The binder covers a surface of the target made of an acid-rich helix, a neighbouring strand and the loops around them. The target is an AsnC/Lrp ligand binding domain-containing transcription regulator from unclassified Nitrososphaerota, and the binder is an antibody Fv. All structures and outcomes here are unverified computational predictions.

Target sequence: MPTAFVLIKCEEGEEPRIMRKLAGTDWVREVKPTVGHYDLLTKVASPSVEQLNEVIEEIHGHDKVRSTQVLLKMNEITEAA

Starting binder: VH: QVQLVQSGAEVKKPGSSVKVSCKASGGSVIGGYLSWVRQAPGQGLEWMGWIFARLGKENYAQKFQGRVIITADESSNTAYMELNSLKSEDTAVYYCAKRAYFQYYREYELNGLYLGIWGQGTMVTVSS VL: DIVLTQTPLSLPVSLGDQASISCRSSQSLVDEDGFSILHWYLQKPGQSPKLLIYKASDRYSGVPDRFSGSGSGTDFTLKISRVEAEDLGVYFCSQSLNDDSITFGAGTKLELK

Folding the sequences together gives this model.
Amino acid sequence: MPTAFVLIKCEEGEEPRIMRKLAGTDWVREVKPTVGHYDLLTKVASPSVEQLNEVIEEIHGHDKVRSTQVLLKMNEITEAA
Amino acid sequence: QVQLVQSGAEVKKPGSSVKVSCKASGGSVIGGYLSWVRQAPGQGLEWMGWIFARLGKENYAQKFQGRVIITADESSNTAYMELNSLKSEDTAVYYCAKRAYFQYYREYELNGLYLGIWGQGTMVTVSS
Amino acid sequence: DIVLTQTPLSLPVSLGDQASISCRSSQSLVDEDGFSILHWYLQKPGQSPKLLIYKASDRYSGVPDRFSGSGSGTDFTLKISRVEAEDLGVYFCSQSLNDDSITFGAGTKLELK
């Protein structure tokens, strides 16, 4: 199952609201706070790479999301082999 | 991968409107930013606006504000650009374009509308 | 509005030459993550533009390594180490800072002398 971790920088003070929005988003498996430059870490997992990319675009496109960085898991190569 | 196919060339009179279509395959038209860019003969590229239909968001270049309407239809997987009150200087090739699609195993930052997926272009000629 | 100024507007070359194209922005293109949101496109005659370089220095998939981008902030350069016939056309720089609007430079025509 295609899987990615998405780091999210939010507008200050918006993290709880964005967490609630993301919890209701298809294919978002986990949302939790982080420390450092980014505010939230999400795990996304979907049936296809196309759906994975679309959910990542949706996360990036939400109001009050300032930036996103995608950390794709290479599990498809490792797990299939 | 996403492919974008546009409607055919059009000849229009000044004062009329044109509606160019952009059909997506291999991905959804509503699932990300979709931009329209035009190019007059012998000239550079000019961004007109984008839509993110799934999120109900849109943005237009100030030059086209009030004359351009960008829409998307989920059931046909097609975006549209309508330009009203046409003038001869609107003669151009009109492109739809989307953010580049990346390999799923790389670290990358999504900020920036780097357009890696382009339609073939639609020539619109405005003449009397 | 962010203005991009390309120089030169026309660049005559011989095949095998090194080519260098400049793009200067009226404002810093550095986002809050430290990336410069400046891209390079090539448009060959009769074709749609094609993405070459994104975020100042990253080559897009399938782009030969003779193309390289450099610079940050306001000053950017595209270099072609050895020009081939397929490289001829018009090069545009573009910015899309904060996913708000897109601006293009006026273009640099790479052509045979």

Numbering is sequential along each chain. Binder residues are marked HC (heavy chain) or LC (light chain), and unmarked residues belong to the target. Initially, HC CDR-H2 rests on the helix around E57 and G61, HC CDR-H3 follows the strand from R66 to L72, and LC CDR-L1 reaches H37, R66 and S67.

Each design is built on and compared with the template, the best binder so far. Replacements are kept only when a design becomes the new template.

## Design 1

What is the predicted binding consequence of HC L110N with LC N98Q?

Result: Enhanced binding is predicted, and this becomes the template. In CDR-H3, HC L110 lay against I56, H60 and V70. Asparagine keeps its backbone hydrogen bond to T68, adds another bond to T68 and bonds to H60 through its backbone, although LC D99 loses its bond to H60. LC position 98 has no lasting contact either way. A small amide plausibly suits this polar strand edge, but the replacements are not tested separately.

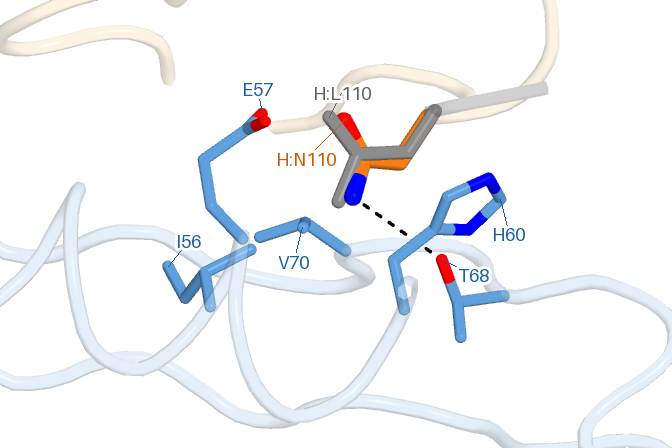
HC L110N beside I56, E57, H60, T68 and V70, with the old side chain gray, the new one orange and target residues blue. The close-ups each come from a single predicted structure, whose polar contacts are dashed; the description keeps to bonds found in a majority of the models.

## Design 2

How should HC S28D with HC Y101I affect complex formation?

Result: Complex formation is predicted to be disfavoured. In CDR-H1, HC D28 keeps the serine's backbone bond to E54 but brings two negative charges together. HC I101 only grazes N53, against which the tyrosine rested. Repulsion, lost packing or both could be responsible.

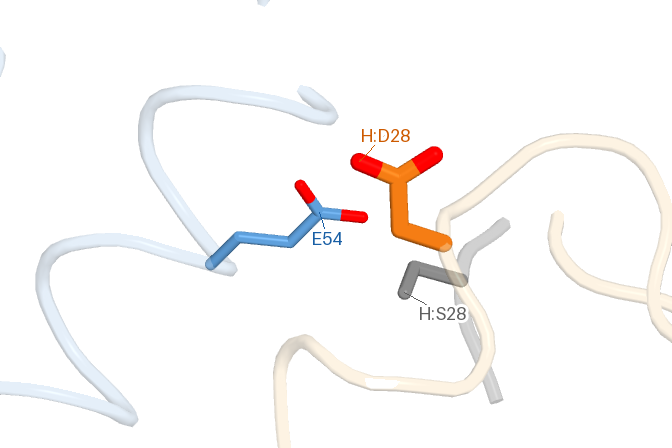
HC S28D beside E54.

## Design 3

How would binding shift if the binder took on HC Y104D and HC E107N?

Result: It would probably not shift. In this template HC Y104 has no lasting contact, and aspartate merely brushes L72. HC N107 turns a glancing contact into packing on L71 and a hydrogen bond to the L72 backbone, without an evident net benefit.

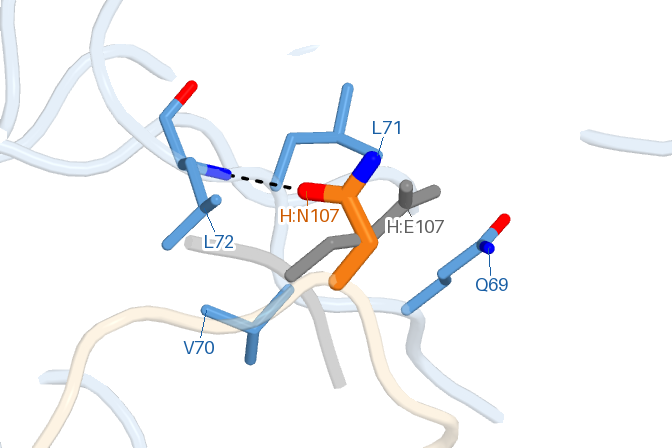
HC E107N with Q69, V70, L71 and L72.

## Design 4

Is the HC S28Y, HC G31K variant predicted to be a stronger binder?

Result: No, it is predicted to be much weaker. HC Y28 loses the backbone bond to E54, and HC K31 forms no salt bridge with the nearby acids. HC R54 switches its bridge from E54 to D26. Two larger side chains may unsettle CDR-H1 against the helix, though their separate effects are unknown.

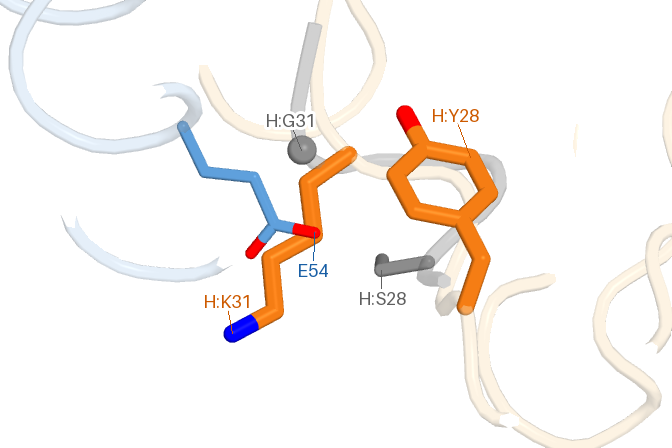
HC S28Y and HC G31K near E54, with the old binder laid onto the new pose.

## Design 5

What does HC R106K mean for predicted binding?

Result: Binding is expected to be unaltered. The arginine skims L71 and L72, and lysine skims only L72. Keeping the charge at such a lightly engaged side chain apparently changes little.

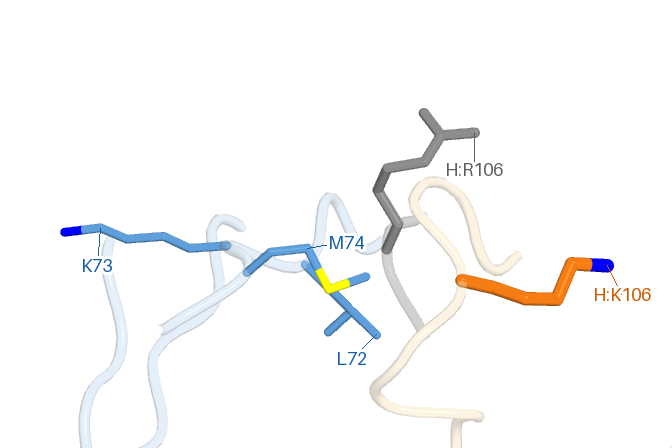
HC R106K near L72, K73 and M74.

## Design 6

What outcome does HC E109Y have for complex formation?

Result: Complex formation is predicted to be favoured, making this the new template. The glutamate hardly met T68 and Q69, whereas tyrosine lies against S67 and Q69. Nearby, HC N110 gains packing on H60, and HC N111 bonds to the R66 backbone. Exchanging a poorly engaged acid for a neutral side chain probably helps seat the loop on the strand.

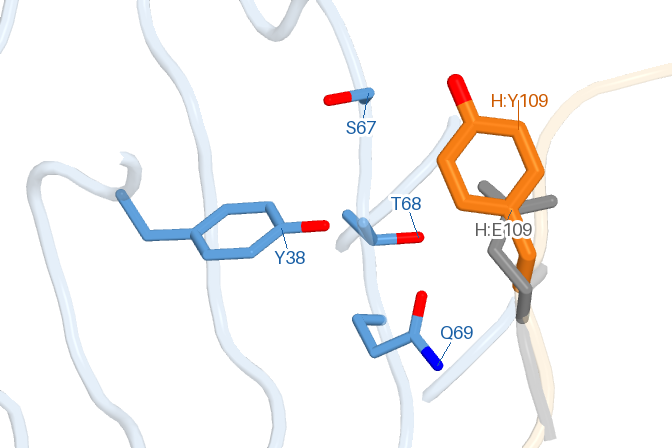
HC E109Y with Y38, S67, T68 and Q69.

## Design 7

Where would HC F52H with HC Y105F take binding?

Result: It would likely weaken. In CDR-H2, HC F52 covered E57, E58 and G61, and histidine trades that packing for a hydrogen bond to the E57 backbone. HC position 105 stays marginal, while HC S28 and HC E107 lose bonds to E54 and Q69. Losing the nonpolar ring over the helix is a plausible, though not isolated, cause.

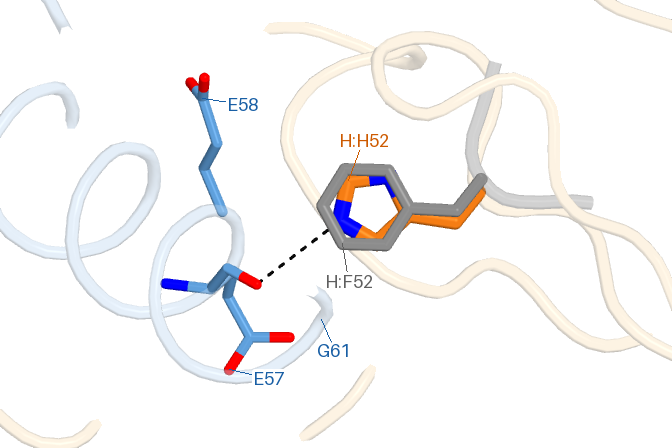
HC F52H with E57, E58 and G61.

## Design 8

Do HC Y104F and HC Y105F make a stronger binder in the model?

Result: No, it is predicted to bind about as well. HC position 104 remains unengaged, and HC position 105 brushes L72 instead of K73. Neither hydroxyl seems needed, which points toward HC F52H as the costly replacement in design 7.

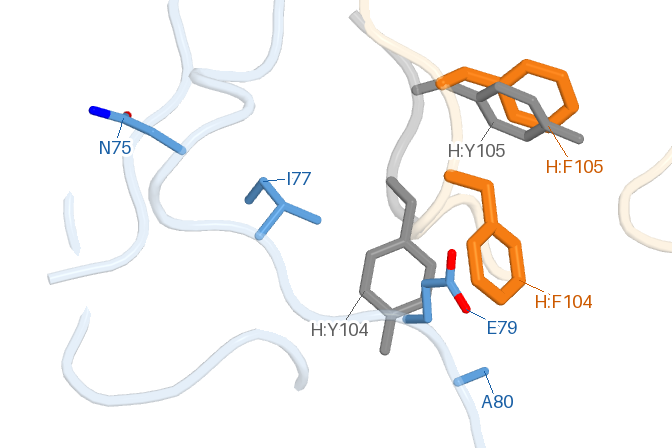
HC Y104F and HC Y105F with N75, I77, E79 and A80.

## Design 9

What binding consequence is expected from HC Y108T with LC D33T?

Result: Reduced binding is predicted. HC Y108 packed on V70 and paired with its backbone, and threonine does neither. LC T33 gives up the aspartate's salt bridge to K9 and hydrogen bonds to H37 and S67. HC N110 also loses its backbone pairing with T68. Either replacement could loosen the hold on the strand.

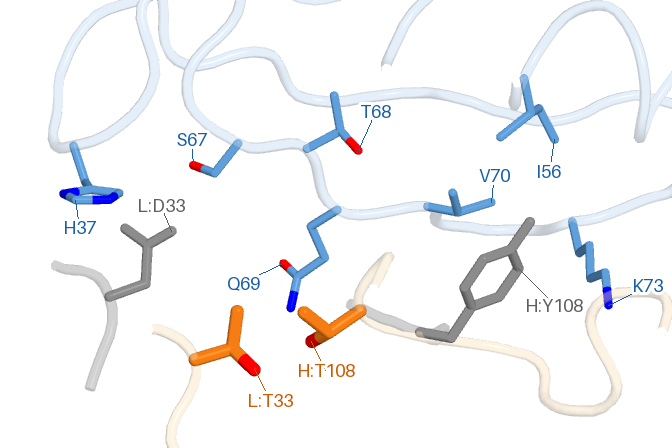
HC Y108T and LC D33T with H37, S67, T68, Q69 and V70.

## Design 10

How does complex formation respond to HC Y33K with HC R99K?

Result: It is predicted to be favoured, and this design takes over as the template. HC K33 abandons the tyrosine's contact with G61, while HC K99 preserves the salt bridge to E57 and adds packing there. HC N110 now bonds to E57 too, HC Y101 meets E50, and HC Y105 meets K73. The pair may let CDR-H3 settle better, but neither can take sole credit.

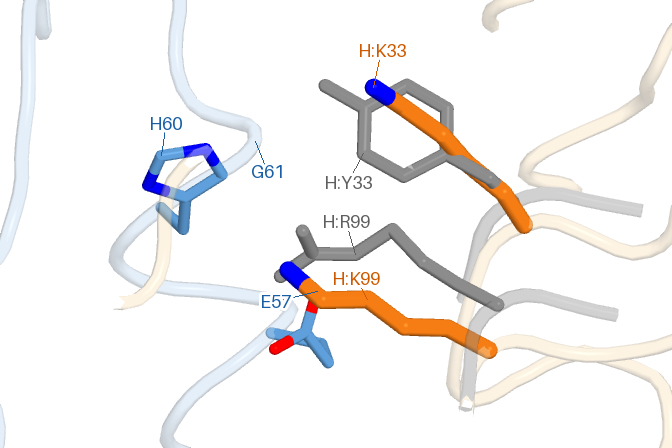
HC R99K and HC Y33K with E57, H60 and G61.

## Design 11

How would binding move with HC G31R and HC F102H?

Result: It would probably stay level. Where glycine made only faint contact, HC R31 bridges to D26 and E58 and rests on W27 and E54. However, HC S28 loses its bond to E54, and HC R54 leaves E54 for D26 and E58. HC H102 retains the backbone bond to N53. Gains and losses may cancel.

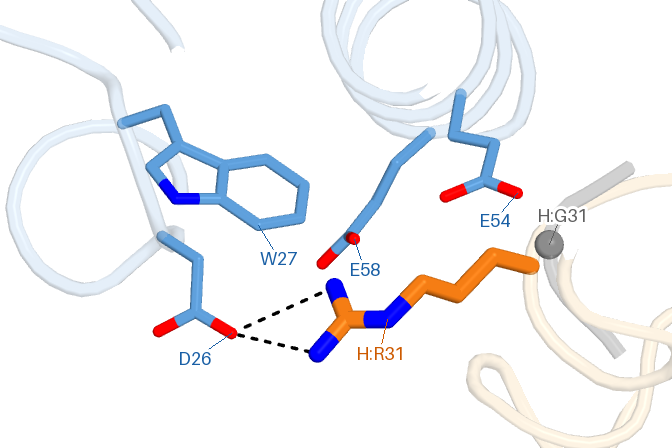
HC G31R with D26, W27, E54 and E58.

## Design 12

Is the HC F52K variant expected to bind more strongly?

Result: No, weaker binding is predicted. Lysine reaches G61 but loses the ring's packing on E57 and E58, forming no salt bridge with either. HC S28 and HC K57 also lose bonds to E54 and G61. Together with design 7, this suggests that the spot prefers a nonpolar ring despite its acidic surroundings.

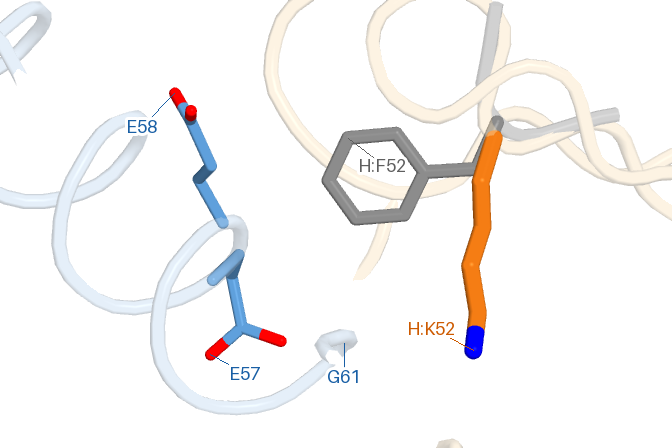
HC F52K with E57, E58 and G61.

## Design 13

What follows for binding from HC Y105D with LC E32D?

Result: Unaltered binding is predicted. HC D105 loses the tyrosine's packing on L72 and K73. The shorter LC D32 still bridges to R66 but no longer to K9. Both lost contacts appear dispensable here.

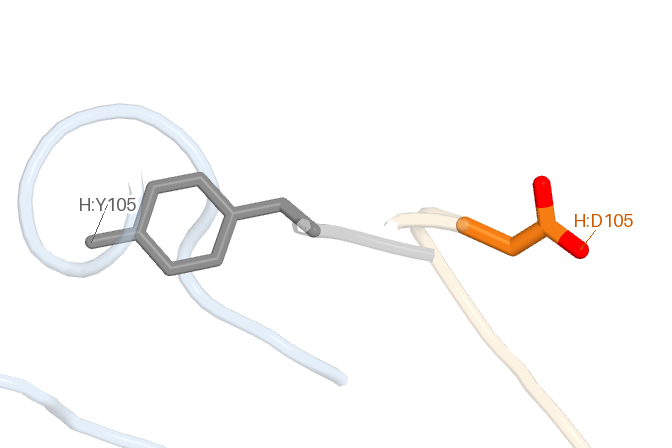
HC Y105D, with the old binder laid onto the new pose and no target residue close enough to draw.

## Design 14

What should HC Y105K with HC Y109Q do to complex formation?

Result: They are predicted to leave it unaffected. HC K105 withdraws from K73, and HC Q109 only skirts S67, where tyrosine packed. New contacts from HC F102 to V49, L52 and N53 may compensate. A ring at HC position 109 thus seems optional in this setting.

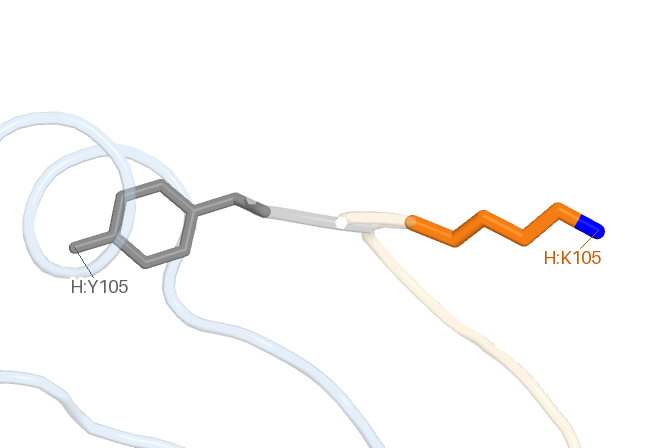
HC Y105K, with the old binder laid onto the new pose and no target residue within drawing range.

## Design 15

How would binding change on adopting HC Y104K and HC Y105W?

Result: It would probably hold steady. HC K104 remains peripheral, and HC W105 packs on L71 and K73 instead of L72 and K73. This part of CDR-H3 seems tolerant of both charge and bulk.

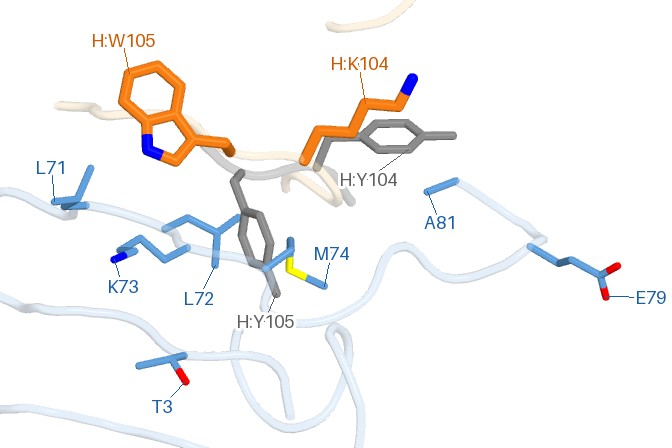
HC Y105W and HC Y104K with L71, L72, K73 and M74.

## Design 16

Does the HC K99L, HC Y109R variant promise stronger binding?

Result: No, it is predicted to be weaker. HC L99 still touches E57 but cannot form a salt bridge. HC R109 swaps packing on S67 for backbone pairing with T68, and HC R106 loses its pairing with L72. Leaving E57 without its charged partner may be costly, although the arginine could also contribute.

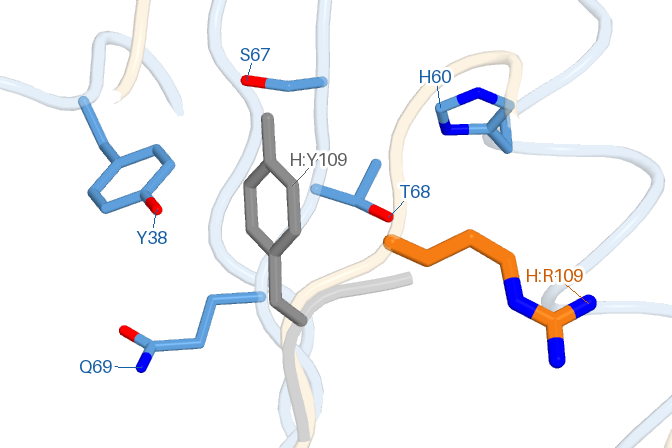
HC Y109R with Y38, H60, S67, T68 and Q69.

## Design 17

What is the expected consequence of HC K57G with HC E107Y?

Result: Binding is predicted to be unaltered. HC G57 forfeits the lysine's salt bridge to D63 and bond to the G61 backbone. HC Y107 extends the packing on L71 to Q69 and V70. The lost contacts are either minor or offset.

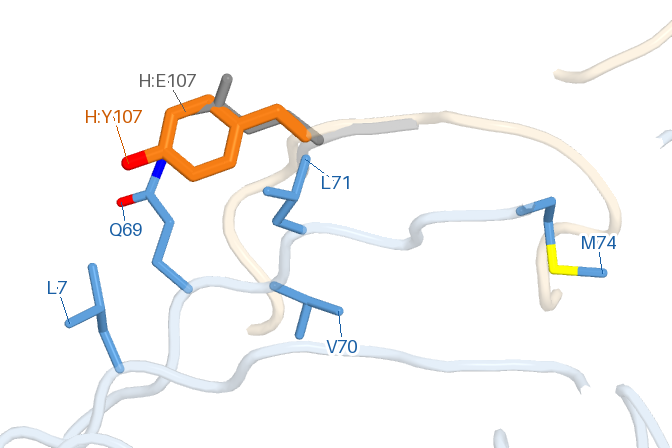
HC E107Y with L7, Q69, V70, L71 and M74.

## Design 18

How does complex formation fare with HC N110Q and HC N111Y?

Result: It is predicted to be strongly disfavoured. HC Q110 loses the asparagine's bonds to E57 and T68, including the backbone pairing. HC Y111 still meets H60 but loses the bonds to the R66 and T68 backbone. HC Y109 now pairs with V70, suggesting that the larger side chains, singly or together, push the loop out of register.

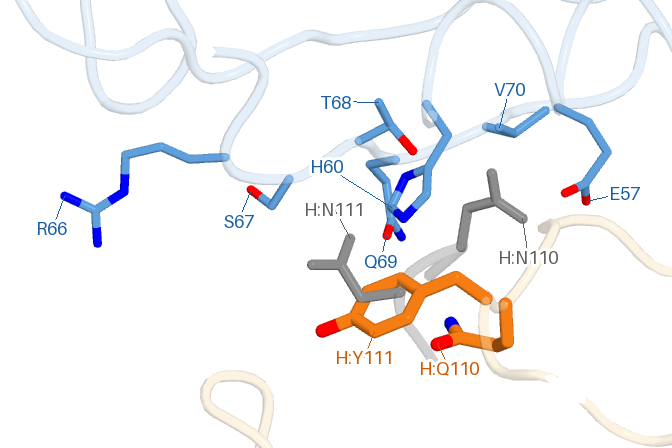
HC N111Y and HC N110Q with E57, H60, R66, S67, T68 and V70.

## The overall best

Design 10 is the best, with a confidently modelled interface and far better predicted binding than the starting binder. It carries HC Y33K, HC R99K, HC E109Y, HC L110N and LC N98Q.

Final binder: VH: QVQLVQSGAEVKKPGSSVKVSCKASGGSVIGGKLSWVRQAPGQGLEWMGWIFARLGKENYAQKFQGRVIITADESSNTAYMELNSLKSEDTAVYYCAKKAYFQYYREYYNNGLYLGIWGQGTMVTVSS VL: DIVLTQTPLSLPVSLGDQASISCRSSQSLVDEDGFSILHWYLQKPGQSPKLLIYKASDRYSGVPDRFSGSGSGTDFTLKISRVEAEDLGVYFCSQSLQDDSITFGAGTKLELK

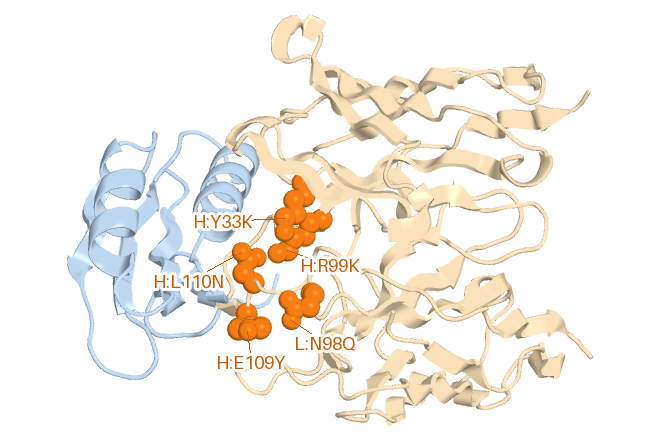
The whole final complex, with the target pale blue, the binder pale orange and side chains that differ from the start as orange spheres.

## What this target wants

Along the strand from R66 to L72, the predictions favour backbone pairing with CDR-H3, supported by tyrosine at HC position 108, neutral tyrosine or glutamine at HC position 109, and compact asparagines at HC positions 110 and 111. On the helix, they favour phenylalanine at HC position 52 and a positive partner for E57 at HC position 99. The best design also keeps a small serine at HC position 28 beside E54, and acids at LC positions 32 and 33 facing R66 and K9. Much of this evidence comes from paired replacements.

Side chains at HC positions 104 to 107 appear tolerant, and extra contacts alone promise little. The predictions argue against polar replacements for HC F52, acid or bulk at HC position 28, removing the salt bridge to E57, shrinking HC Y108 while neutralising LC D33, and enlarging the two asparagines that link helix and strand.